# Side-chain substitutions in an antibody Fv against a putative pterin-4-alpha-carbinolamine dehydratase

The target, a putative bacterial pterin-4-alpha-carbinolamine dehydratase: MSDLAQRECVPCKGGVPPLKGEKLEELARQLPDWEVVDEHHLRRKFRFGNFREALDFVNRVGELAEEQNHHPDICFGWGRVEITVFTHKIDGLTESDFIFAAKVDNL

The starting Fv: VH: EVTLKESGPALVKPTQTLTLTCTFSGFSFNKYGERVGWIRQPPGKALEWLANIWYDDAKYYNPSLKNRLTISKDTSKNQVVLTMTNMDPVDTATYYCARDDGSGRTVWGQGTMVTVSS VL: DIQMTQSPSSLSASVGDRVTITCLASEDIDDDLAWYQQKPGKAPKLLIYAASRLESGVPSRFSGSGSGTDYTLTISSLQPEDFATYYCQQYYSHLLTFGGGTKVEIK

Structure prediction before any mutation:
């Protein structure tokens, strides 16, 4: 568990640059199961025994998203969930994306 | 630290039912995506997956053996149990249990050798 | 179910050689592939999961690559302790399958 999961997501003000380079890499090392794609979004795949468990997980991620006011894209099917998260306002990564991913890992 | 240990008979006669127990520690088998499974390996041969049980009690079996296999869990005892009916000398193998934490990362037991002979 | 075709079935190489082992899946497995090392009399040891992610404590000379149906394990500079049999295994399906194994012998 990273200390990221203890923090809260904050709204992104427009006009700030996305995380890249060394700052991005430092946060990514705290989330070894998440893939950083094109320095733009985080993605992780989760596996389950059946569709019901995948749906239950999706609902729990959805509750977290509403609580944090930070919303991922979620794709799921039989025994699978794939979560993609980035900050739409800047079309890239912020610390809140990493905080959210860390909280998902704790579900 | 996650550990698993297989237990059961070292010798079984043909047609008998084999019961193997995997006793585990270091996890409660209640996290999203956790599974425990059984794999066997005949002497000098490849690994063969037998069965998985998931944290939510979903069960999956090797299709070529599914009529002979039953997997169950008792989380109060930290155990997963495999039953295999109608044993034959070709079923002689080392039997392993293994846990996947949901990410594809596995931890294996040391294995237990089961010999099937008269 | 998904068949895994592993090649070669055996090979001999010298210390310091680059060794490549391949695994073909009968259908796309979306990087849900593990590589195991097994020494005589021992349980298999996980080397690589998610096709390319190195397990903790595994030497960096081991690497995994590939996607879709074609996957590769590479040992960049073979060491004497790498004498073992190597297995690929898909976990995309709930019905798991292993490759047939590759025995690596050091000349």
């Amino acid at each position: 568990m990273s200390d990221l999961a203890q923090r809260e997501c904050v709204p992104c003000k427009g006009g700030v640059p996305p995380l890249k380079g060394e700052k991005l890499e430092e946060l990514a090392r705290q989330l070894p199961d998440w893939e950083v794609v094109d320095e733009h979004h985080l993605r992780r795949k989760f596996r389950f025994g059946n569709f019901r468990e995948a749906l239950d997980f999706v609902n729990r991620v959805g509750e977290l998203a509403e609580e944090q006011n930070h919303h991922p894209d979620i794709c799921f099917g039989w025994g699978r969930v794939e979560i993609t998260v980035f900050t739409h306002k800047i079309d890239g990564l912020t610390e809140s994306d990493f905080i959210f991913a860390a909280k998902v890992d704790n579900l | 630290e996650v550990t698993l240990k297989e237990s059961g008979p070292a010798l079984v006669k043909p047609t008998q039912t084999l019961t193997l127990t995997c006793t585990f520690s270091g996890f409660s088998f209640n996290k999203y995506g956790e599974r425990v499974g059984w794999i066997r390996q005949p002497p000098g041969k490849a690994l063969e997956w037998l069965a998985n049980i998931w944290y939510d009690d979903a069960k999956y079996y090797n299709p070529s053996l599914k009529n002979r296999l039953t997997i169950s869990k008792d989380t109060s005892k930290n155990q997963v149990v495999l039953t295999m009916t109608n044993m034959d000398p070709v079923d002689t193998a080392t039997y392993y249990c293994a846990r996947d934490d949901g990410s594809g990362r596995t931890v294996w037991g040391q294995g237990t050798m089961v010999t099937v002979s008269s | 179910d998904i068949q895994m075709t592993q090649s070669p079935s055996s090979l001999s190489a010298s210390v310091g050689d680059r060794v490549t082992i391949t695994c073909l899946a009968s259908e796309d497995i979306d990087d849900d592939l593990a590589w195991y090392q097994q020494k005589p009399g021992k349980a298999p040891k996980l080397l690589i999961y998610a096709a390319s992610r190195l397990e903790s404590g595994v030497p960096s000379r081991f690497s995994g690559s590939g996607s879709g149906t074609d996957y590769t394990l590479t040992i960049s500079s073979l060491q004497p302790e790498d004498f073992a049999t190597y297995y690929c295994q898909q976990y995309y399906s709930h019905l798991l399958t292993f490759g047939g194994g590759t025995k690596v012998e050091i000349k």

The site has a nonpolar patch formed by target Phe48, Phe57 and Leu107, bordered by Arg60. A target strand presents the basic Lys45 and Arg47, then runs into a loop with accessible backbone at Gly49. Two target acids also face the antibody: Glu53 on a helix and Asp33 in a loop.

Binder residues are marked VH or VL, with sequential numbering along each chain instead of an antibody scheme. All structures and outcomes here come from computational prediction, not measurement. Each mutant is compared with the template, meaning the best design so far.

## 1. VH Tyr32 to Ser and VH Asp56 to His

VH Tyr32 in CDR-H1 lies against target Phe48, Phe57, Arg60 and Leu107, while VH Asp56 in CDR-H2 hydrogen bonds to target Asn50 near Glu53. With Ser and His in their places, predicted affinity is far lower. The mutant cannot be placed reliably. Losing the aromatic ring is a plausible cause, though the two substitutions cannot be separated.

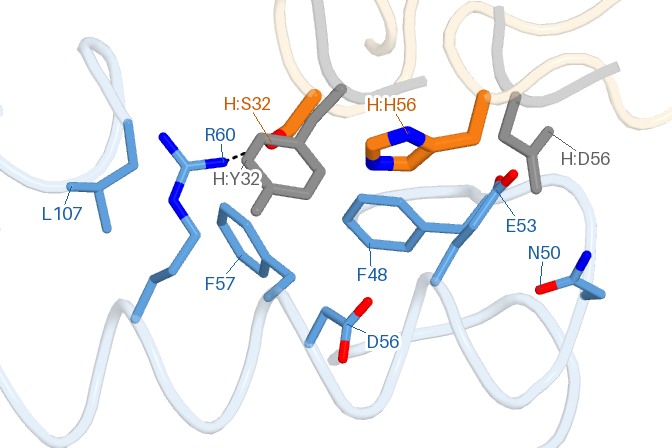
VH Tyr32 to Ser and VH Asp56 to His, with old side chains gray, new ones orange, and target Phe48, Asn50, Glu53, Phe57, Arg60 and Leu107 blue. In every panel, a dashed line is a polar contact in that particular model; the discussion ignores those that don't recur across predictions.

## 2. VH Tyr55 to Phe and VH Gly102 to Leu

VH Tyr55 in CDR-H2 hydrogen bonds to target Glu53, and VH Gly102 in CDR-H3 grazes target Arg47. This mutant is predicted to bind worse. Its pose is uncertain, so either the missing hydroxyl or the bulk of leucine could be responsible.

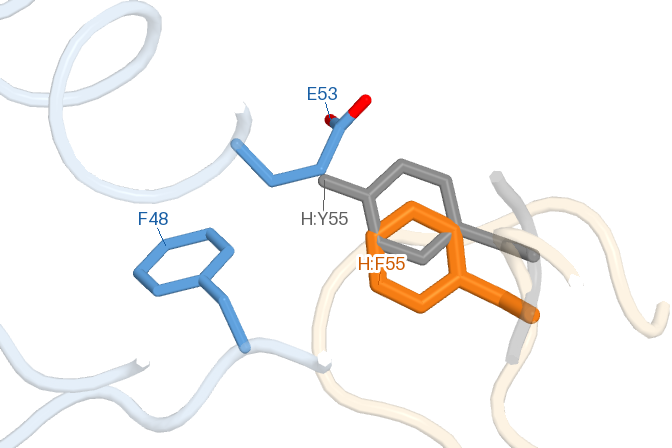
VH Tyr55 to Phe beside target Phe48 and Glu53.

## 3. VL Tyr91 to Phe

VL Tyr91 in CDR-L3 makes only marginal contact with target Arg47. Removing its hydroxyl is expected to hurt. No dependable pose emerges, and so faint an original contact does not explain the loss.

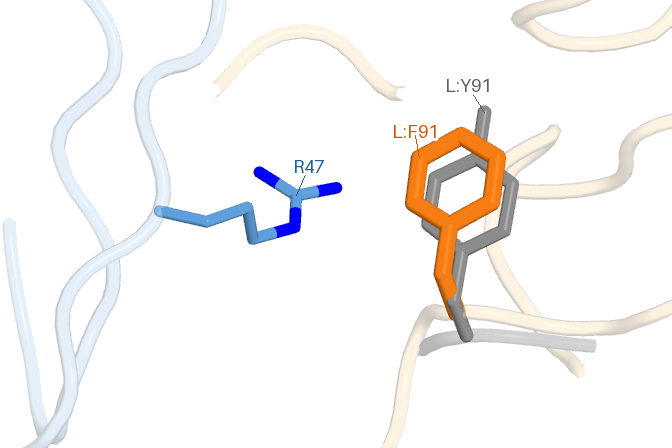
VL Tyr91 to Phe near target Arg47.

## 4. VH Arg105 to Tyr

VH Arg105 in CDR-H3 forms a salt bridge with target Asp33. Tyrosine here is predicted to impair binding severely. The new contacts are uncertain, but a neutral ring cannot supply the charge pairing, which probably accounts for the drop.

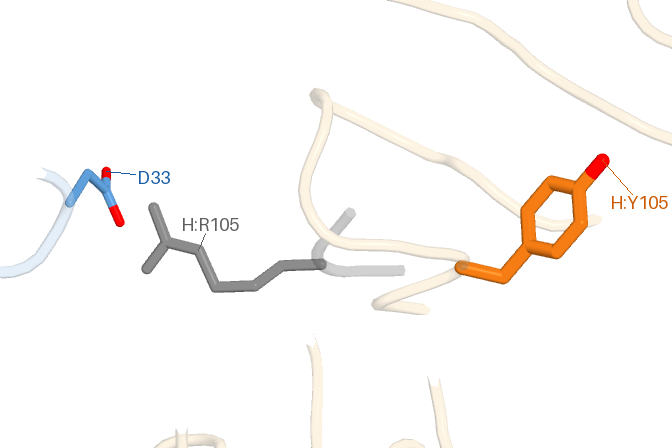
VH Arg105 to Tyr, overlaid on the template's pose, with target Asp33.

## 5. VH Asp56 to Lys

VH Asp56 hydrogen bonds to target Asn50 while holding its negative charge close to target Glu53. Reversing that charge is expected to enhance affinity greatly, and this mutant becomes the template.

The lysine rests against target Glu53 without a modelled salt bridge. Target Glu53 also gains a hydrogen bond to the VH Gly33 backbone and loses its contacts with VH Tyr55. Relief of repulsion between two carboxylates is the likeliest benefit.

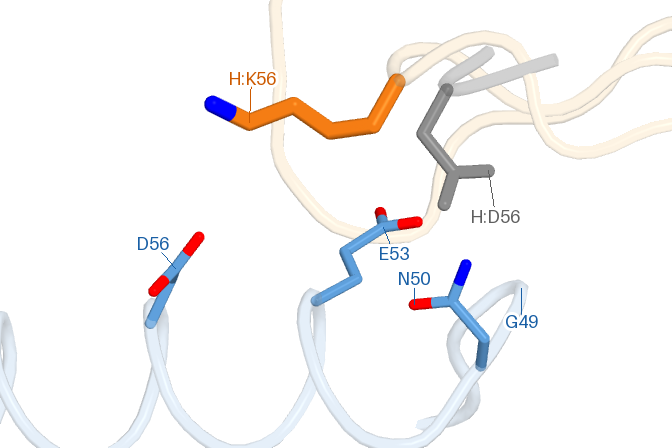
VH Asp56 to Lys with target Gly49, Asn50, Glu53 and Asp56.

## 6. VH Ala58 to Glu and VH Arg105 to Lys

VH Ala58 in CDR-H2 touches target Gly49, and VH Arg105 pairs with target Asp33. Together the substitutions are expected to reduce affinity. Lysine keeps the salt bridge and glutamate adds a hydrogen bond to target Asn50, but the VH Gly33 bond to target Glu53 disappears. Another acid near target Glu53 may be unwelcome, or lysine may replace arginine imperfectly.

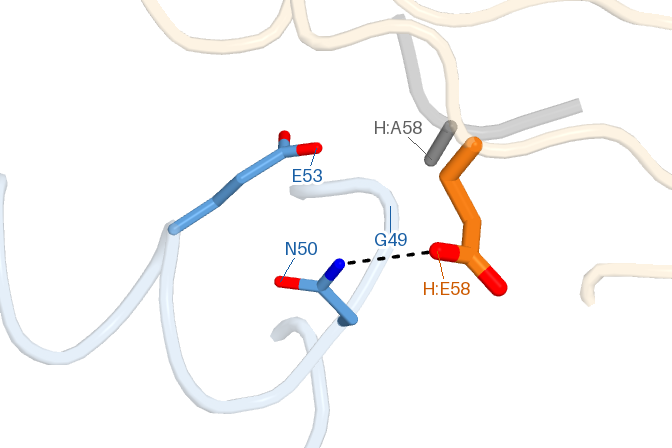
VH Ala58 to Glu with target Gly49, Asn50 and Glu53.

## 7. VH Ala58 to Ser and VL His94 to Pro

VH Ala58 contacts target Gly49. VL His94 in CDR-L3 hydrogen bonds to the target backbone at Phe48 and Gly49 and touches Trp78. Predicted affinity is about the same, so the template stays. Serine hydrogen bonds to target Glu53, while proline retains only the Trp78 contact. These gains and losses, along with shifts elsewhere, may cancel.

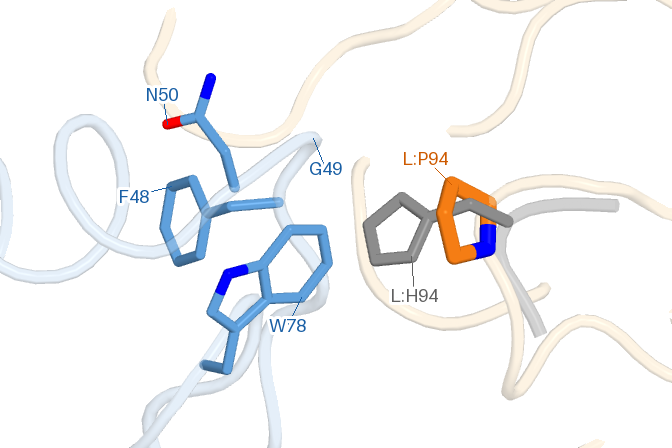
VL His94 to Pro with target Phe48, Gly49, Asn50 and Trp78.

## 8. VH Trp54 to Phe and VH Asp101 to Asn

VH Trp54 in CDR-H2 covers target Arg47, Phe48 and Gly49, and VH Asp101 in CDR-H3 sits near the like-charged target Asp33. The mutant is predicted to bind better, and both substitutions enter the template.

Phenylalanine covers the same residues with a smaller ring. VH Asn101 hydrogen bonds to target Asp33 and, through its backbone, to target Arg44, while VH Ser103 also gains a bond to Asp33. Trading a repelling acid for an amide is an appealing explanation, but neither substitution is tested alone.

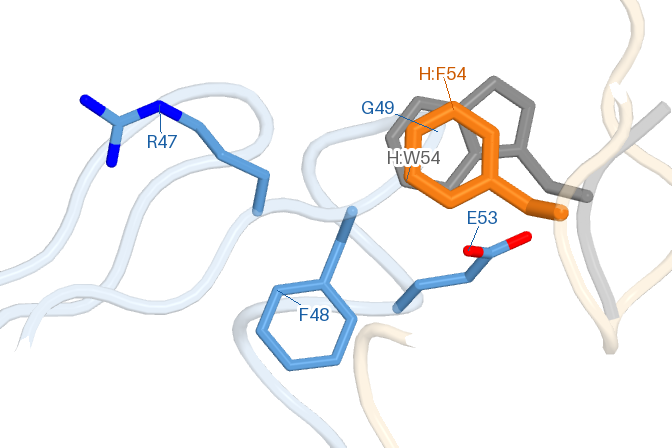
VH Trp54 to Phe with target Arg47, Phe48, Gly49 and Glu53.

## 9. VH Tyr32 to Ser and VH Asn101 to Glu

VH Tyr32 occupies the nonpolar patch, and VH Asn101 bonds to target Asp33 and Arg44. Changing both is expected to hurt badly. Serine hydrogen bonds to the target Leu107 backbone and still reaches Phe48 and Phe57, but loses the packing against Arg60 and Leu107. Glutamate gives up the asparagine's bonds and returns a negative charge beside target Asp33. Both probably contribute.

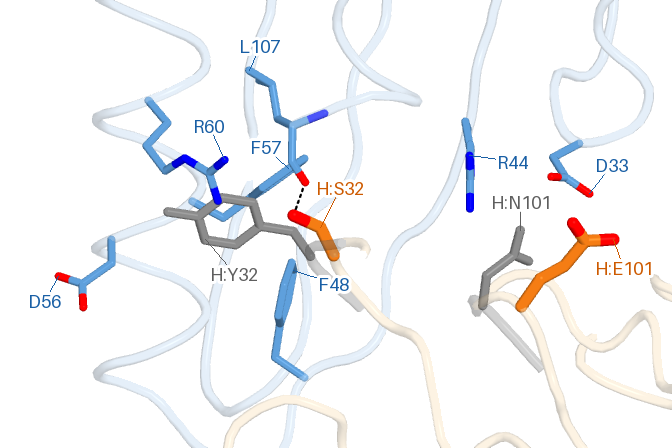
VH Tyr32 to Ser and VH Asn101 to Glu with target Asp33, Arg44, Phe48, Phe57, Arg60 and Leu107.

## 10. VH Ser103 to Gly and VL Tyr92 to Phe

VH Ser103 in CDR-H3 hydrogen bonds to target Asp33. VL Tyr92 in CDR-L3 leans on target Arg80 and bonds to it through its own backbone. Predicted affinity is lower for this pair. Those contacts vanish, leaving glycine just brushing target Arg44 and phenylalanine target Arg47. Either loss could explain the result.

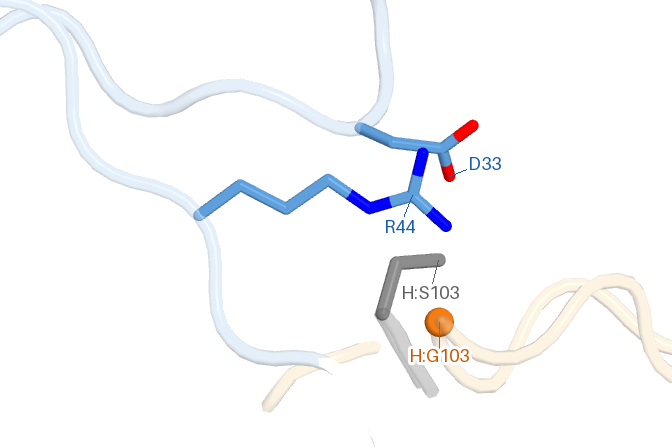
VH Ser103 to Gly near target Asp33 and Arg44.

## 11. VH Tyr32 to Phe and VL Asp32 to Ile

VH Tyr32 sits on the nonpolar patch, while VL Asp32 in CDR-L1 forms salt bridges with target Lys45 and Arg47. This mutant is predicted to bind far worse. Phenylalanine preserves the tyrosine's contacts, but isoleucine merely touches target Arg47, and VL Asp30 loses its backbone bond to target Lys45. The broken salt bridges are the stronger suspect, although a role for the hydroxyl is not excluded.

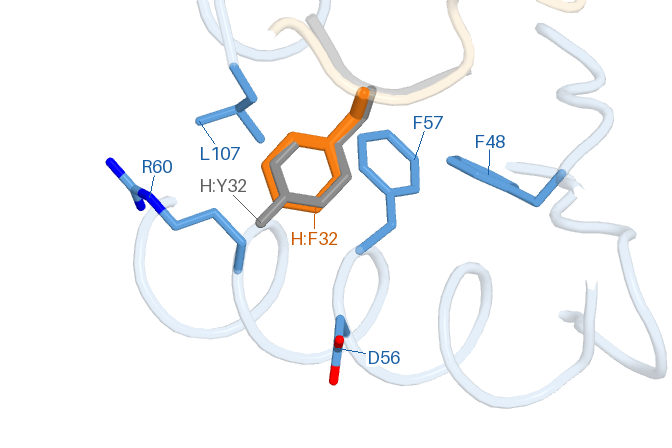
VH Tyr32 to Phe with target Phe48, Asp56, Phe57, Arg60 and Leu107.

## 12. VH Lys56 to Gln

VH Lys56 lies against target Glu53. Glutamine leaves predicted affinity essentially unchanged, and the template keeps lysine. The amide side chain adds contact with target Phe48 and a hydrogen bond to the Glu53 backbone. That a neutral residue does as well suggests mutant 5 gained mainly by removing the acid.

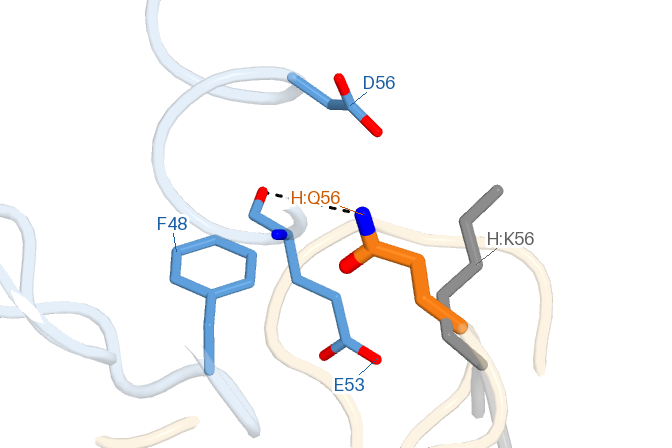
VH Lys56 to Gln with target Phe48, Glu53 and Asp56.

## 13. VH Ser103 to Asn and VL Tyr92 to Lys

VH Ser103 bonds to target Asp33, and VL Tyr92 engages target Arg80. The substitutions are predicted to impair binding. Asparagine bonds to both the side chain and backbone of target Asp33, while lysine touches Arg80 without the backbone bond. A positive charge beside arginine may outweigh anything asparagine adds.

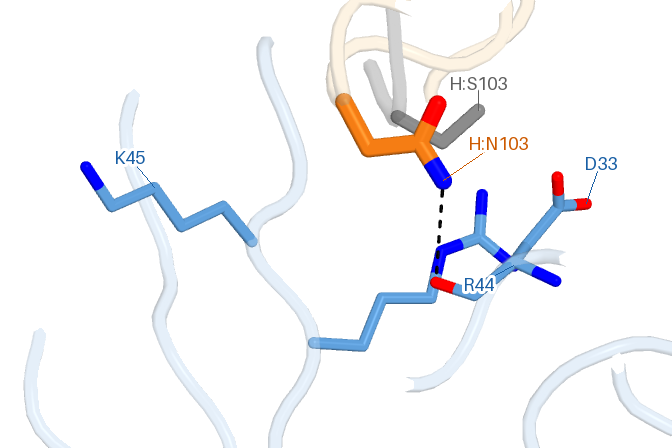
VH Ser103 to Asn with target Asp33, Arg44 and Lys45.

## 14. VH Tyr60 to His

VH Tyr60 in CDR-H2 hydrogen bonds to the target Gly49 backbone. Histidine is expected neither to help nor to hurt, so the template stands. It keeps that bond and settles against Gly49, while the bonds from VL Tyr49 to target Pro32 and VL His94 to target Phe48 drop out. It looks like an even trade.

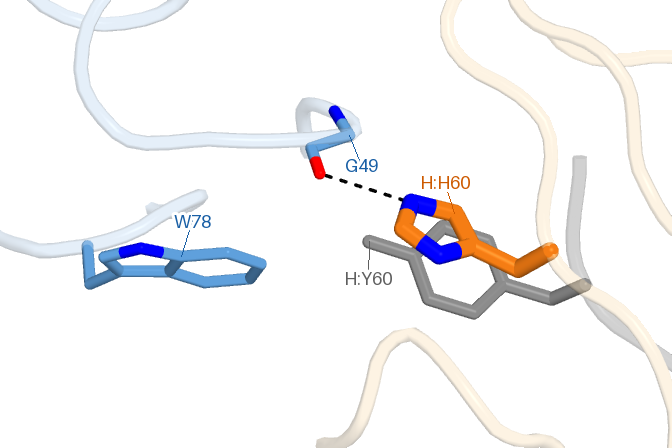
VH Tyr60 to His near target Gly49 and Trp78.

## 15. VL Asp30 to Trp and VL His94 to Leu

VL Asp30 in CDR-L1 holds target Lys45 through a salt bridge and a backbone hydrogen bond, and VL His94 bonds to the target Phe48 backbone. Predicted binding hardly moves, and neither substitution is kept. Tryptophan retains the backbone bond, while leucine contacts target Arg47 and Trp78. This salt bridge seems dispensable, unless leucine compensates for it.

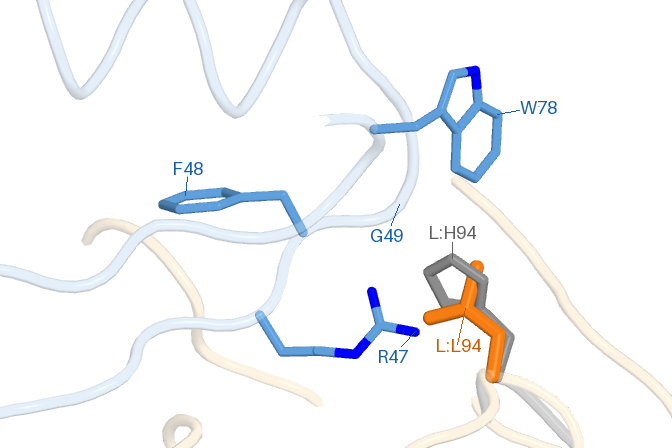
VL His94 to Leu with target Arg47, Phe48, Gly49 and Trp78.

## 16. VL Asp32 to Gln

VL Asp32 pairs with target Lys45 and Arg47. This single substitution is expected to reduce affinity sharply. Glutamine scarcely reaches either residue. As with isoleucine in mutant 11, a neutral side chain loses the salt bridges, suggesting that this spot needs negative charge and that polarity alone is insufficient.

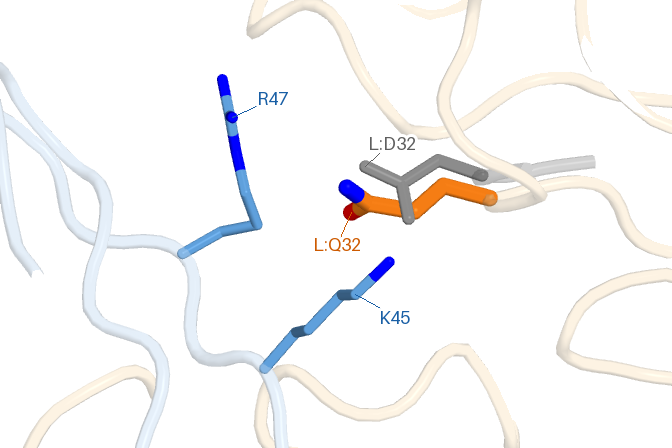
VL Asp32 to Gln with target Lys45 and Arg47.

## 17. VH Lys56 to Gln and VH Tyr60 to His

VH Lys56 touches target Glu53, and VH Tyr60 bonds to the target Gly49 backbone. Combined, these individually neutral substitutions are predicted to improve binding, and both join the template.

Glutamine contacts target Phe48 and bonds to the Glu53 backbone, histidine bonds to and rests on target Gly49, and the VH Ala58 backbone bonds to target Glu53. Each contact also appears in one of the single mutants, so the contacts do not explain the gain. Small benefits may simply add up.

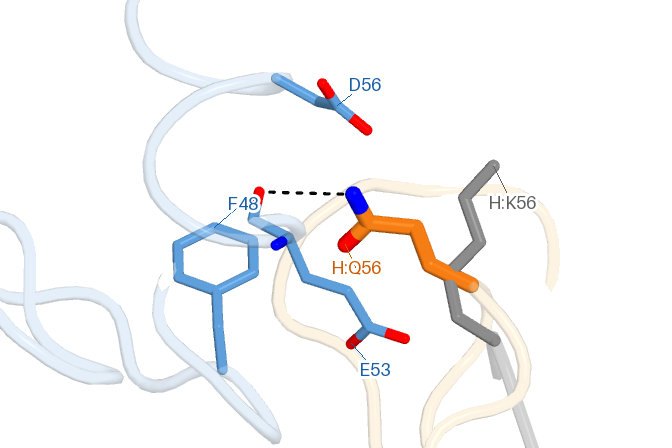
VH Lys56 to Gln in the double mutant, with target Phe48, Glu53 and Asp56.

## What this target wants from a binder

Mutant 17 is the best design overall, with far higher predicted affinity than the start. It carries VH Trp54 to Phe, Asp56 to Gln, Tyr60 to His and Asp101 to Asn, with VL unchanged.

Its sequence: VH: EVTLKESGPALVKPTQTLTLTCTFSGFSFNKYGERVGWIRQPPGKALEWLANIFYQDAKHYNPSLKNRLTISKDTSKNQVVLTMTNMDPVDTATYYCARDNGSGRTVWGQGTMVTVSS VL: DIQMTQSPSSLSASVGDRVTITCLASEDIDDDLAWYQQKPGKAPKLLIYAASRLESGVPSRFSGSGSGTDYTLTISSLQPEDFATYYCQQYYSHLLTFGGGTKVEIK

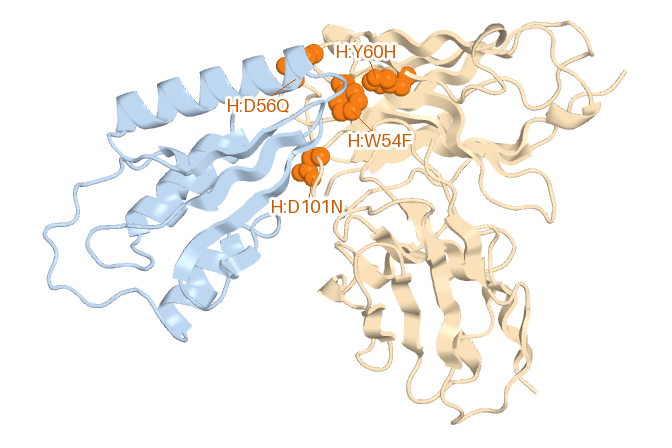
The final complex, with the target pale blue, the binder pale orange and side chains that differ from the start as orange spheres.

The predictions favor matching charge locally. That means an acid at VL 32 for target Lys45 and Arg47, and arginine at VH 105 for target Asp33, supported by neutral hydrogen bonders such as VH Asn101 and Ser103.

They also favor an aromatic ring at VH 32 on the nonpolar patch, although that evidence comes only from double mutants. Along target Arg47 to Glu53, the preferred combination is VH Phe54, Gln56 and His60, with a small residue at VH 58. Tyrosine is best retained at VL 91, and possibly at VL 92 and VH 55, whereas VL 30 and VL 94 appear more tolerant.

The models argue against acids at VH 56 and VH 101, which face target carboxylates. They likewise disfavor neutralizing VL Asp32 or VH Arg105, and probably shrinking VH Tyr32.